Biochemist: The target is an SH3 domain-containing protein from Actinomadura, or possibly one domain of it.

Target sequence: MKTWQTAALAVPLITFSMLAPAQAEASQTARPRPVHTCRWNVIRVHDHHVLRVRTGPGRRFRVVGHLRHDARRVPGDCRKSRHGWVYLHRPKGWADGHFLRKVR

Starting nanobody, numbered sequentially along the chain: QVQLVESGGGLVQAGGSLRLSCAASGFTVSDALNYWYRQAPGKEREWVAAISPGGGSTRYADSVKGRFTISRDNAKNTVYLQMNSLKPEDTAVYYCNVLIPAPGDTSPEYWGQGTQVTVSA

Structure prediction before any mutation:
């Protein structure tokens, strides 16, 4: 049942703009400063679920995107926030680091 | 029990129009992120359109902008895809897809069975 595993079919960028197309940007003030771009694999997400990507590092922040349960090599900041969230670069936004494993 | 049932596909000549429907049960469509995807034979599935919870935002793939419109009828719990100015390249199985709100950091994802759209030259 893996007919959709062909390379790089991440959730489209469109999920980032679902909530507020022109005006919904940069309300995040707690984003850690990036040192380097790192790559992250999604882990611990059920195969009929997706991982939420949010406007800030916490569950109180609005959902702005999603990652497939088996997404690999997602670009993001190398450092987690104070509470273990990772800022991702594509899609742009924060995801709970419990569901992410840094890879080379 | 969540179900999504697509309908409205068929054969149409290039330049024509079709309206696809995605009838939902087991959740309220206005609470969810609703998408249309399509998959042509031998190709990867691609995203087509999205509508936000509450209906405030719609988004489209570049290949369909200006020709396709996603909409919702909350009374019928149904999401639509109006497809105008159809091209042979639009030939595909069209799927509706939903991400349902849930507590926590993951969202349940559901797919319909798909409806065939065939656009003849």
């Amino acid at each position: 049942m893996k007919t959709w595993q062909t390379a790089a079919l991440a959730v489209p960028l469109i999920t980032f703009s679902m909530l507020a197309p022109a005006q919904a940007e940069a309300s995040q003030t707690a984003r850690p400063r990036p040192v380097h771009t790192c790559r992250w694999n999604v882990i611990r997400v059920h195969d009929h679920h997706v991982l939420r990507v949010r406007t800030g590092p916490g569950r109180r922040f609005r959902v702005v995107g999603h990652l497939r349960h088996d997404a690999r090599r997602v670009p993001g900041d190398c450092r987690k926030s104070r509470h273990g969230w990772v800022y991702l670069h594509r899609p742009k936004g924060w995801a709970d680091g419990h569901f992410l494993r840094k890879v080379r | 029990q969540v179900q999504l049932v697509e309908s409205g596909g068929g054969l149409v000549q290039a330049g024509g129009s079709l309206r696809l429907s995605c009838a939902a049960s087991g959740f309220t469509v206005s609470d969810a992120l609703n998408y249309w995807y399509r998959q042509a034979p031998g190709k990867e599935r691609e995203w087509v359109a999205a509508i936000s919870p509450g209906g405030g935002s719609t988004r489209y793939a570049d290949s369909v902008k200006g020709r396709f419109t996603i909409s919702r009828d909350n009374a019928k719990n149904t999401v639509y895809l109006q497809m105008n100015s159809l091209k042979p390249e639009d030939t595909a199985v069209y799927y509706c897809n939903v991400l349902i709100p849930a507590p926590g950091d993951t969202s349940p994802e559901y797919w319909g069975q798909g409806t065939q759209v065939t656009v003849s030259a």

Structural biologist: Every structure and outcome here is a computational prediction, with no experimental check.

Biochemist: The first step is S57Q+P101D+P108Y. Is it harmful or helpful?

Structural biologist: Very harmful, the predictions say. In the starting binder, CDR2's S57 rests on target M18, while in CDR3, P101 grazes target R52 and P108 lies against target H49. The variant has no reliable placement. Losing the prolines might loosen CDR3, but the mutations can't be judged separately.

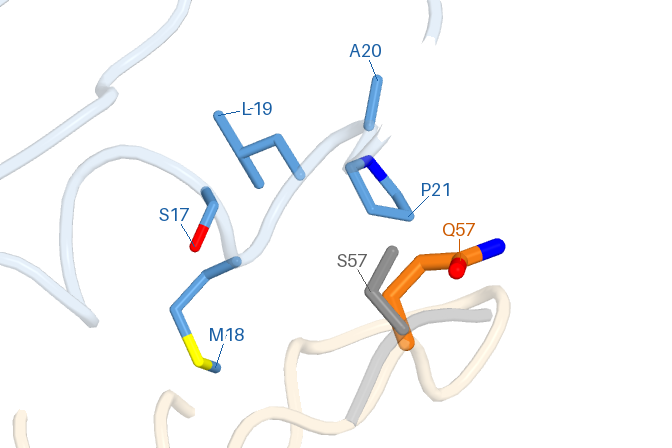
S57Q laid onto the earlier pose near target M18, with the old side chain gray, the new one orange and target residues blue. The close-ups each come from a single predicted structure, whose polar contacts are dashed; the description keeps to bonds found in a majority of the models.

Biochemist: Say whether T106Y hurts or helps binding.

Structural biologist: It is predicted to hurt badly. The binder's T106, in CDR3, nestles among target V45, H49, L51 and F99 and hydrogen-bonds to H49. With tyrosine, no convincing complex emerges; the ring is probably too large for that niche.

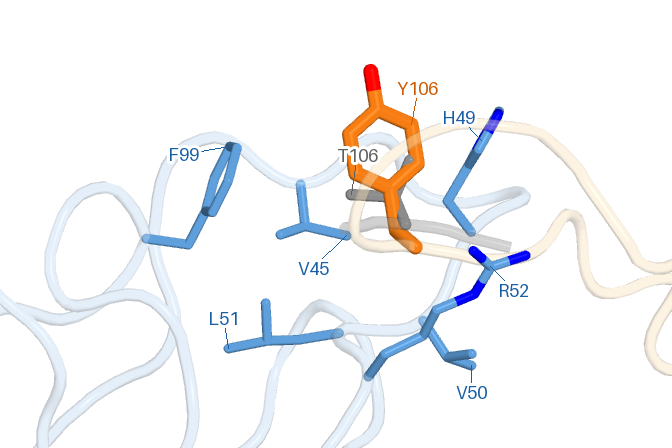
T106Y with target V45, H49, L51 and F99.

Biochemist: Would you tag E109L as better, worse or a tie?

Structural biologist: Far worse, by prediction. The binder's E109, in CDR3, pairs its backbone with target H48 and leans on target V50. Leucine could in principle do both, yet the docking becomes uncertain, so the contacts don't explain this.

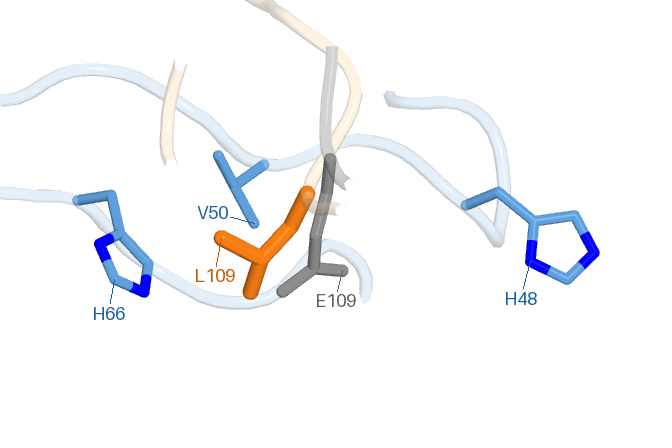
E109L with target H48, V50 and H66.

Biochemist: Does A50S+I51P+T106D bind less or more avidly than the working design?

Structural biologist: Much less avidly, as modelled. In the binder's CDR2, A50 touches target M18 and I51 just brushes it. The variant can't be placed dependably. Proline could disrupt the strand, and aspartate brings charge into T106's partly hydrophobic niche; either might be responsible.

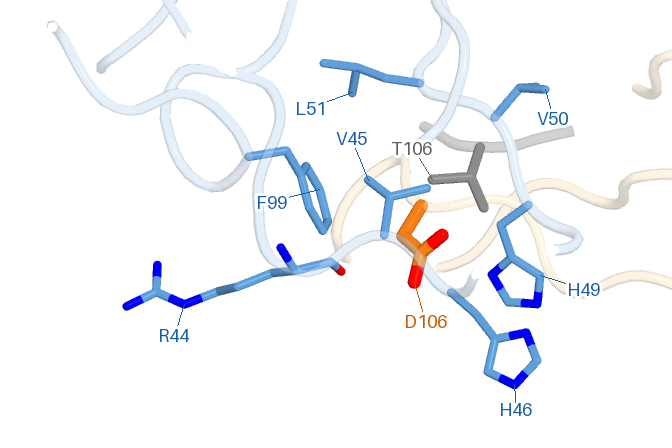
T106D with target V45, H49, L51 and F99.

Biochemist: Is D105E harmful or helpful?

Structural biologist: Helpful, according to the predictions, and it becomes the working design. The binder's D105, in CDR3, pairs its backbone with target R52 and forms salt bridges with target R54 and R59, but sits close to the target's negative D96. In a shifted pose, glutamate keeps the backbone pairing and the R54 bridge, loses the R59 bridge and reaches target W85. The like charges are no longer so close, so the longer side chain probably eases repulsion while adding packing.

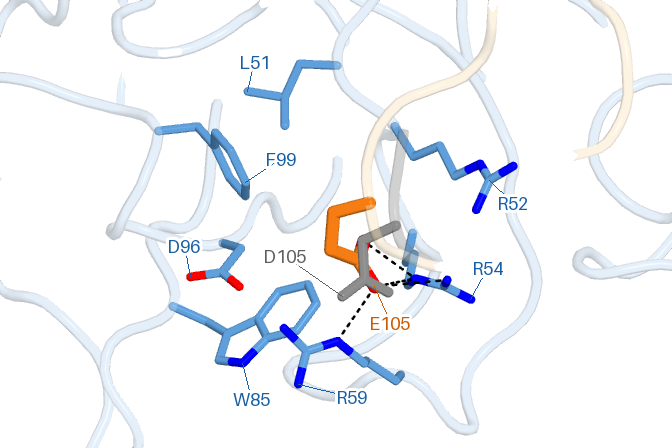
D105E, with the old binder laid onto the new pose, among target R52, R54, R59, W85 and D96.

Biochemist: Does L33V+P101I+S107Y hurt or help?

Structural biologist: It hurts severely in the prediction. The binder's L33, in CDR1, only skims target H66, and P101 skims target R52. Binder S107 is more engaged, pairing its backbone with target V50 and hydrogen-bonding to R52. No trustworthy arrangement survives. Tyrosine may crowd that pairing, though it isn't tested alone.

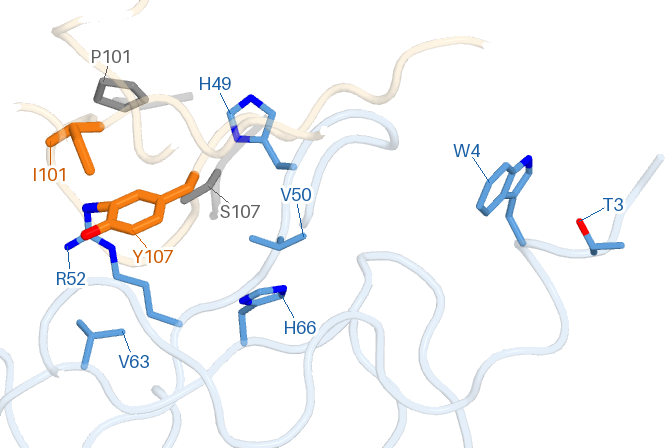
S107Y and P101I with target V50, R52 and H66.

Biochemist: Better, worse or a tie for S57M?

Structural biologist: A predicted tie, so serine stays. In the current working design, binder position 57 has no lasting contact with the target. Methionine finds none either, although the pose moves.

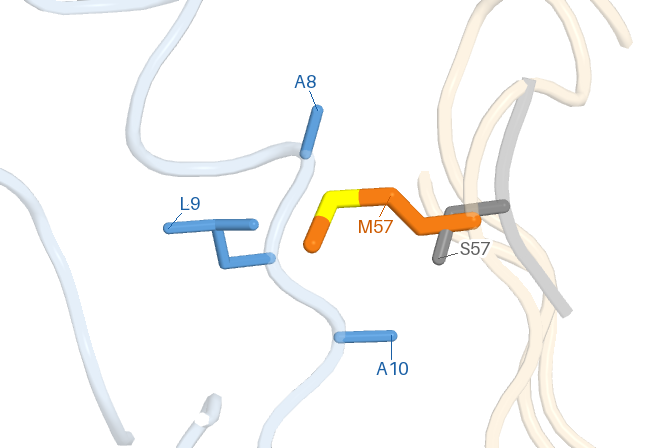
S57M with target A8, L9 and A10.

Biochemist: Is the L99F variant a less or more avid binder?

Structural biologist: Far less avid, by computation. The binder's L99, at the start of CDR3, lies against target V50 and H66. Phenylalanine leaves the binding mode unresolved, which suggests little room for a rigid ring there.

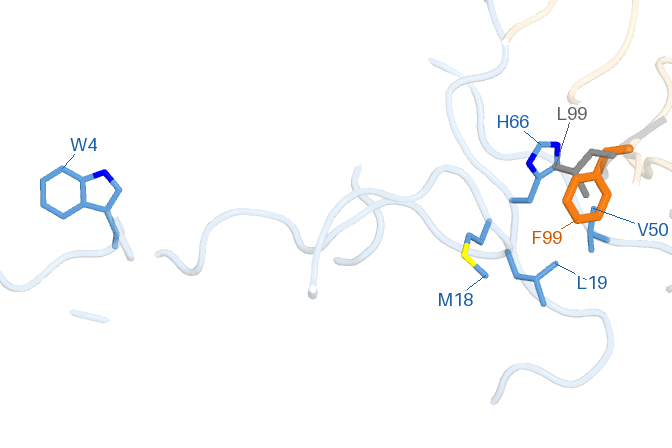
L99F with target V50 and H66.

Biochemist: Is P101A harmful or helpful?

Structural biologist: Neither, apparently, in the predictions, and proline is retained. The pose adjusts, but the binder's alanine grazes target R52 just as proline does. That ring seems to contribute little.

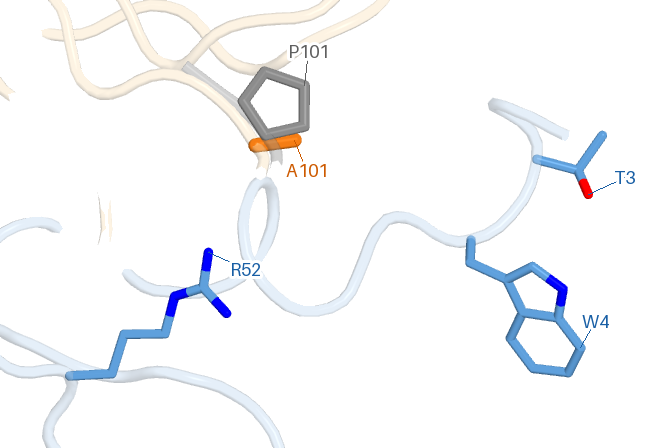
P101A with target R52, T3 and W4.

Biochemist: Say whether L99A+S107D+E109Q hurts or helps.

Structural biologist: It is predicted to help greatly, and all three mutations enter the working design. Binder D107 keeps the backbone pairing with target V50, trades serine's hydrogen bond to target R52 for a salt bridge, and hydrogen-bonds to target H66. Binder A99 lets go of V50 but still touches H66, while Q109 keeps glutamate's contacts.

The pose also shifts, so CDR1 joins in: binder L33 settles on target V63 and H66, and binder Y35 hydrogen-bonds to H66. An acid beside arginine makes chemical sense, but this step alone can't divide the credit.

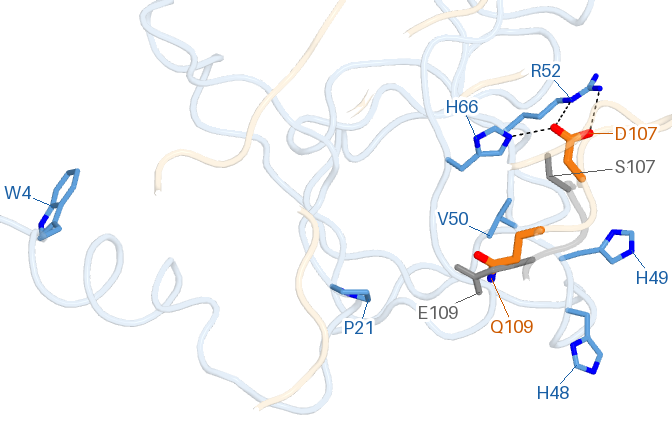
S107D and E109Q with target H48, V50, R52 and H66.

Biochemist: How would you tag R59F+G104Q+T106Q?

Structural biologist: Much worse, as computed. The binder's R59, in CDR2, hardly reaches target A24 and E25; phenylalanine there meets target L13. Binder Q104 keeps glycine's backbone hydrogen bond to target R52 and adds a bond to the target's R59. Binder Q106 bonds to the backbone of target R44 and H46, but gives up threonine's bond to target H49 and contact with target F99. The new bonds may not repay those losses, though no mutation is isolated.

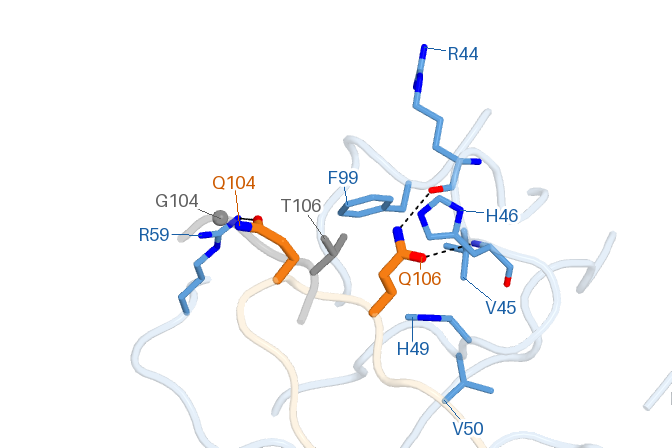
T106Q and G104Q with target R44, H46, H49, R59 and F99.

Biochemist: Does the S52L variant bind less or more avidly?

Structural biologist: More avidly, the model predicts, so leucine is carried forward. The binder's S52, in CDR2, has no consistent partner, whereas leucine reaches target V64. Binder L33 leaves target V63 as the pose shifts, but covering a valine with a hydrophobic side chain plausibly outweighs that.

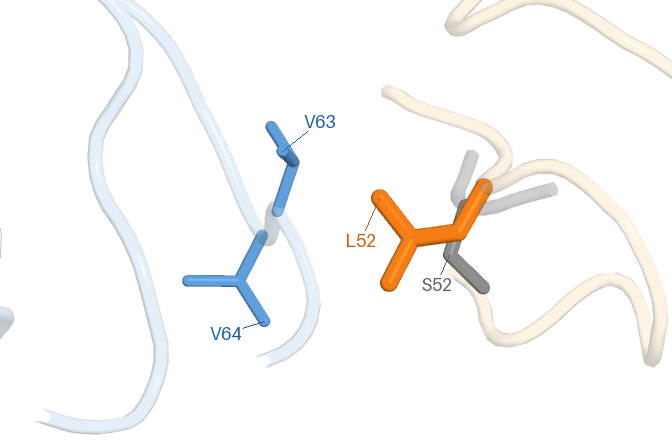
S52L with target V63 and V64.

Biochemist: Is G104Q on its own harmful or helpful?

Structural biologist: Harmful, in the prediction. The binder's backbone hydrogen bond to target R52 persists, and glutamine adds no contact of its own. Its neighbours rearrange, with binder E105 moving off target D96 and onto R52. Glycine's flexibility may suit this bend in CDR3, but the contacts give no clear reason.

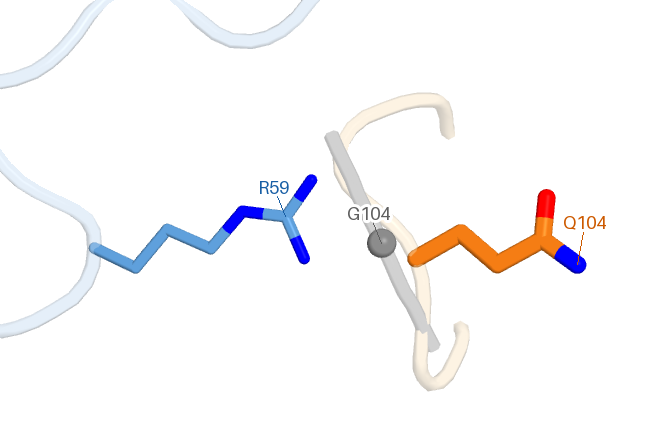
G104Q with target R59.

Biochemist: Does L33E hurt or help?

Structural biologist: The predicted binding suffers badly. Binder L33 now lies against target V64 and H66. Glutamate hydrogen-bonds to H66 but abandons V64. In the altered pose, binder L52 also loses V64, and binder Y35 loses its bond to the H66 backbone. A charge seems to unsettle this hydrophobic patch.

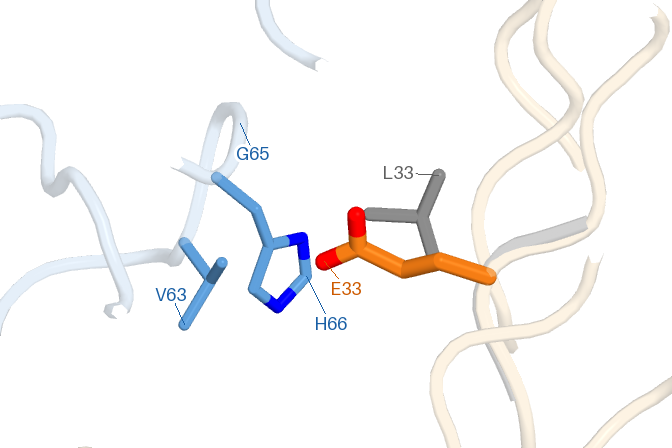
L33E, with the old binder laid onto the new pose, near target V63, G65 and H66.

Biochemist: Better, worse or a tie for G104Y+E105Y+T106L?

Structural biologist: Far worse, computationally, with no credible docking. This replaces the binder's flexible G104, its E105, which in this working design bridges both target R54 and R59, and its T106, which bonds to target H49. Adding bulk while removing those polar groups probably overwhelms the loop, though the blame can't be apportioned.

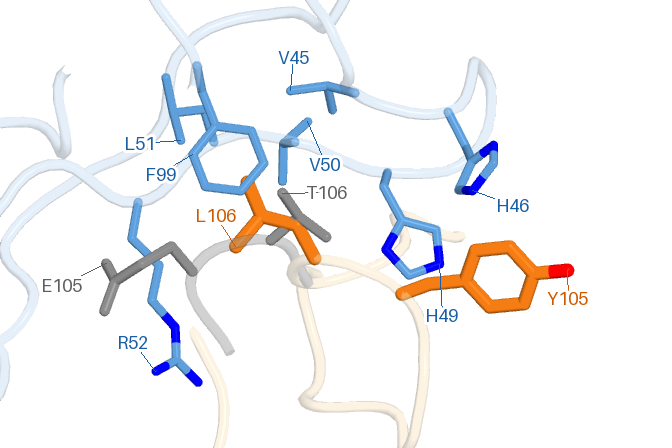
E105Y and T106L laid onto the earlier pose, with target V45, H49, R52 and F99.

Biochemist: Does D107S bind less or more avidly than the working design?

Structural biologist: Much less avidly, by prediction. Serine at binder 107 keeps the backbone pairing with target V50 and a hydrogen bond to target R52, but the salt bridge and the bond to target H66 vanish. Binder Y35 also loses its bond to the H66 backbone. This reversal isolates the aspartate and suggests it matters greatly to the earlier triple mutation's gain.

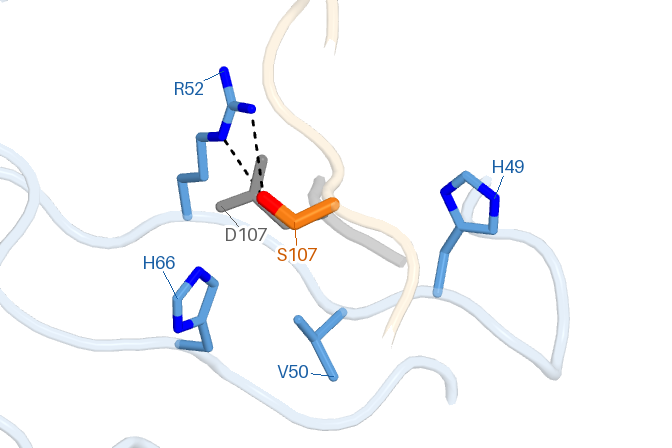
D107S, with the old binder laid onto the new pose, beside target V50, R52 and H66.

Biochemist: Is Y35S+D107W+Q109T harmful or helpful?

Structural biologist: Very harmful, as modelled, and the binder's placement becomes doubtful. Binder Y35 and D107 both hydrogen-bond to target H66, and Q109 runs along target H48 and V50. Serine is probably too short to replace the tyrosine, and tryptophan can't form a salt bridge with target R52. The individual costs remain unknown.

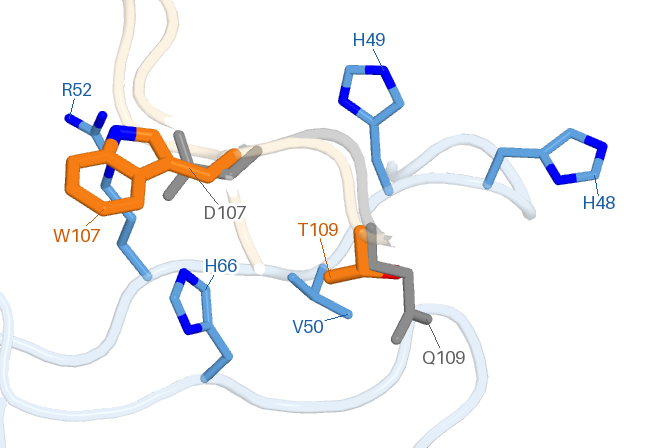
D107W and Q109T laid onto the earlier pose, with target H48, V50, R52 and H66.

Biochemist: Say whether L33F+T106E+D107E hurts or helps.

Structural biologist: It is expected to hurt a great deal. Binder F33 adds target V63 to leucine's contacts, and E107 preserves aspartate's bonds. Binder E106 gains hydrogen bonds to target H46 but leaves target F99. The pose shifts, separating binder L52 from target V64 and binder Y35 from the target's H66 backbone. Larger side chains may displace these supporting contacts, but I can't single one out.

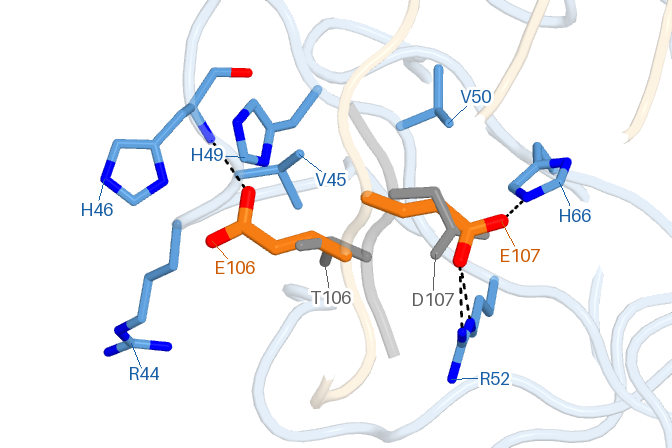
T106E and D107E, with the old binder laid onto the new pose, among target H46, H49, R52 and H66.

Biochemist: What tag does P108K get?

Structural biologist: Worse, in the prediction. Lysine at binder 108 rests on target H49 as proline does, but the pose moves and binder Y35 loses its bond to the backbone of target H66. Proline may brace CDR3, and a positive charge may be unwelcome on this basic surface.

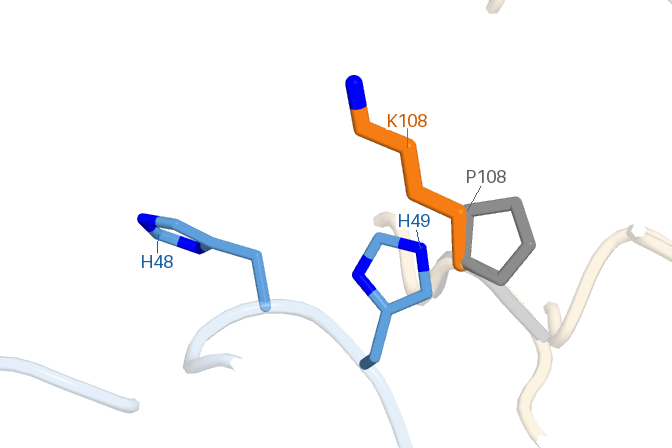
P108K, with the old binder laid onto the new pose, beside target H48 and H49.

Biochemist: Which design is best overall?

Structural biologist: The one carrying S52L+L99A+D105E+S107D+E109Q. It is predicted to bind far better than the start, and its interface is modelled with confidence.

Final sequence: QVQLVESGGGLVQAGGSLRLSCAASGFTVSDALNYWYRQAPGKEREWVAAILPGGGSTRYADSVKGRFTISRDNAKNTVYLQMNSLKPEDTAVYYCNVAIPAPGETDPQYWGQGTQVTVSA

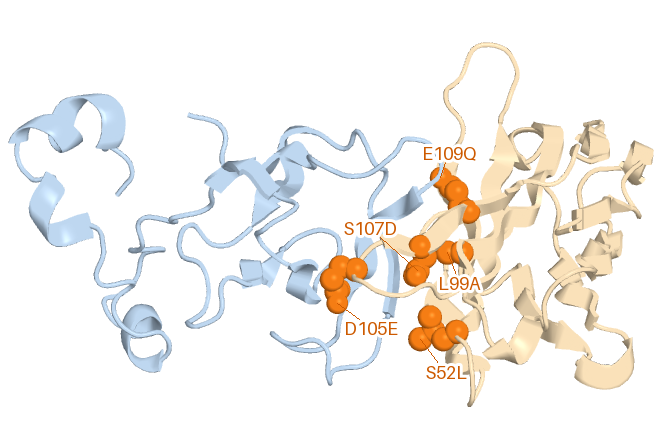
The final complex, target pale blue and binder pale orange, with side chains that differ from the start as orange spheres.

Biochemist: So what does this target want from a binder?

Structural biologist: The predictions favor a CDR3 whose backbone at 105, 107 and 109 pairs with target R52, V50 and H48, with acids facing the arginines. That means glutamate at binder 105 for target R54 and R59, and aspartate at binder 107 for target R52 and H66. Between them they favor the small, polar T106, fitted against target V45, H49 and F99, with G104 and P108 retained on either side.

Next to that loop, they favor leucines at binder 33 and 52 covering target V64, and binder Y35 hydrogen-bonding to target H66. Binder A99 and Q109 belong to the best design, though neither is tested alone, while 57 and 101 tolerate the single mutations tried.

They disfavor aromatic bulk at binder 99 or 106, glutamate at 33, glutamine at 104, lysine at 108, leucine at 109 and loss of the acid at 107. They also caution against gaining a hydrogen bond at the expense of the packing around it.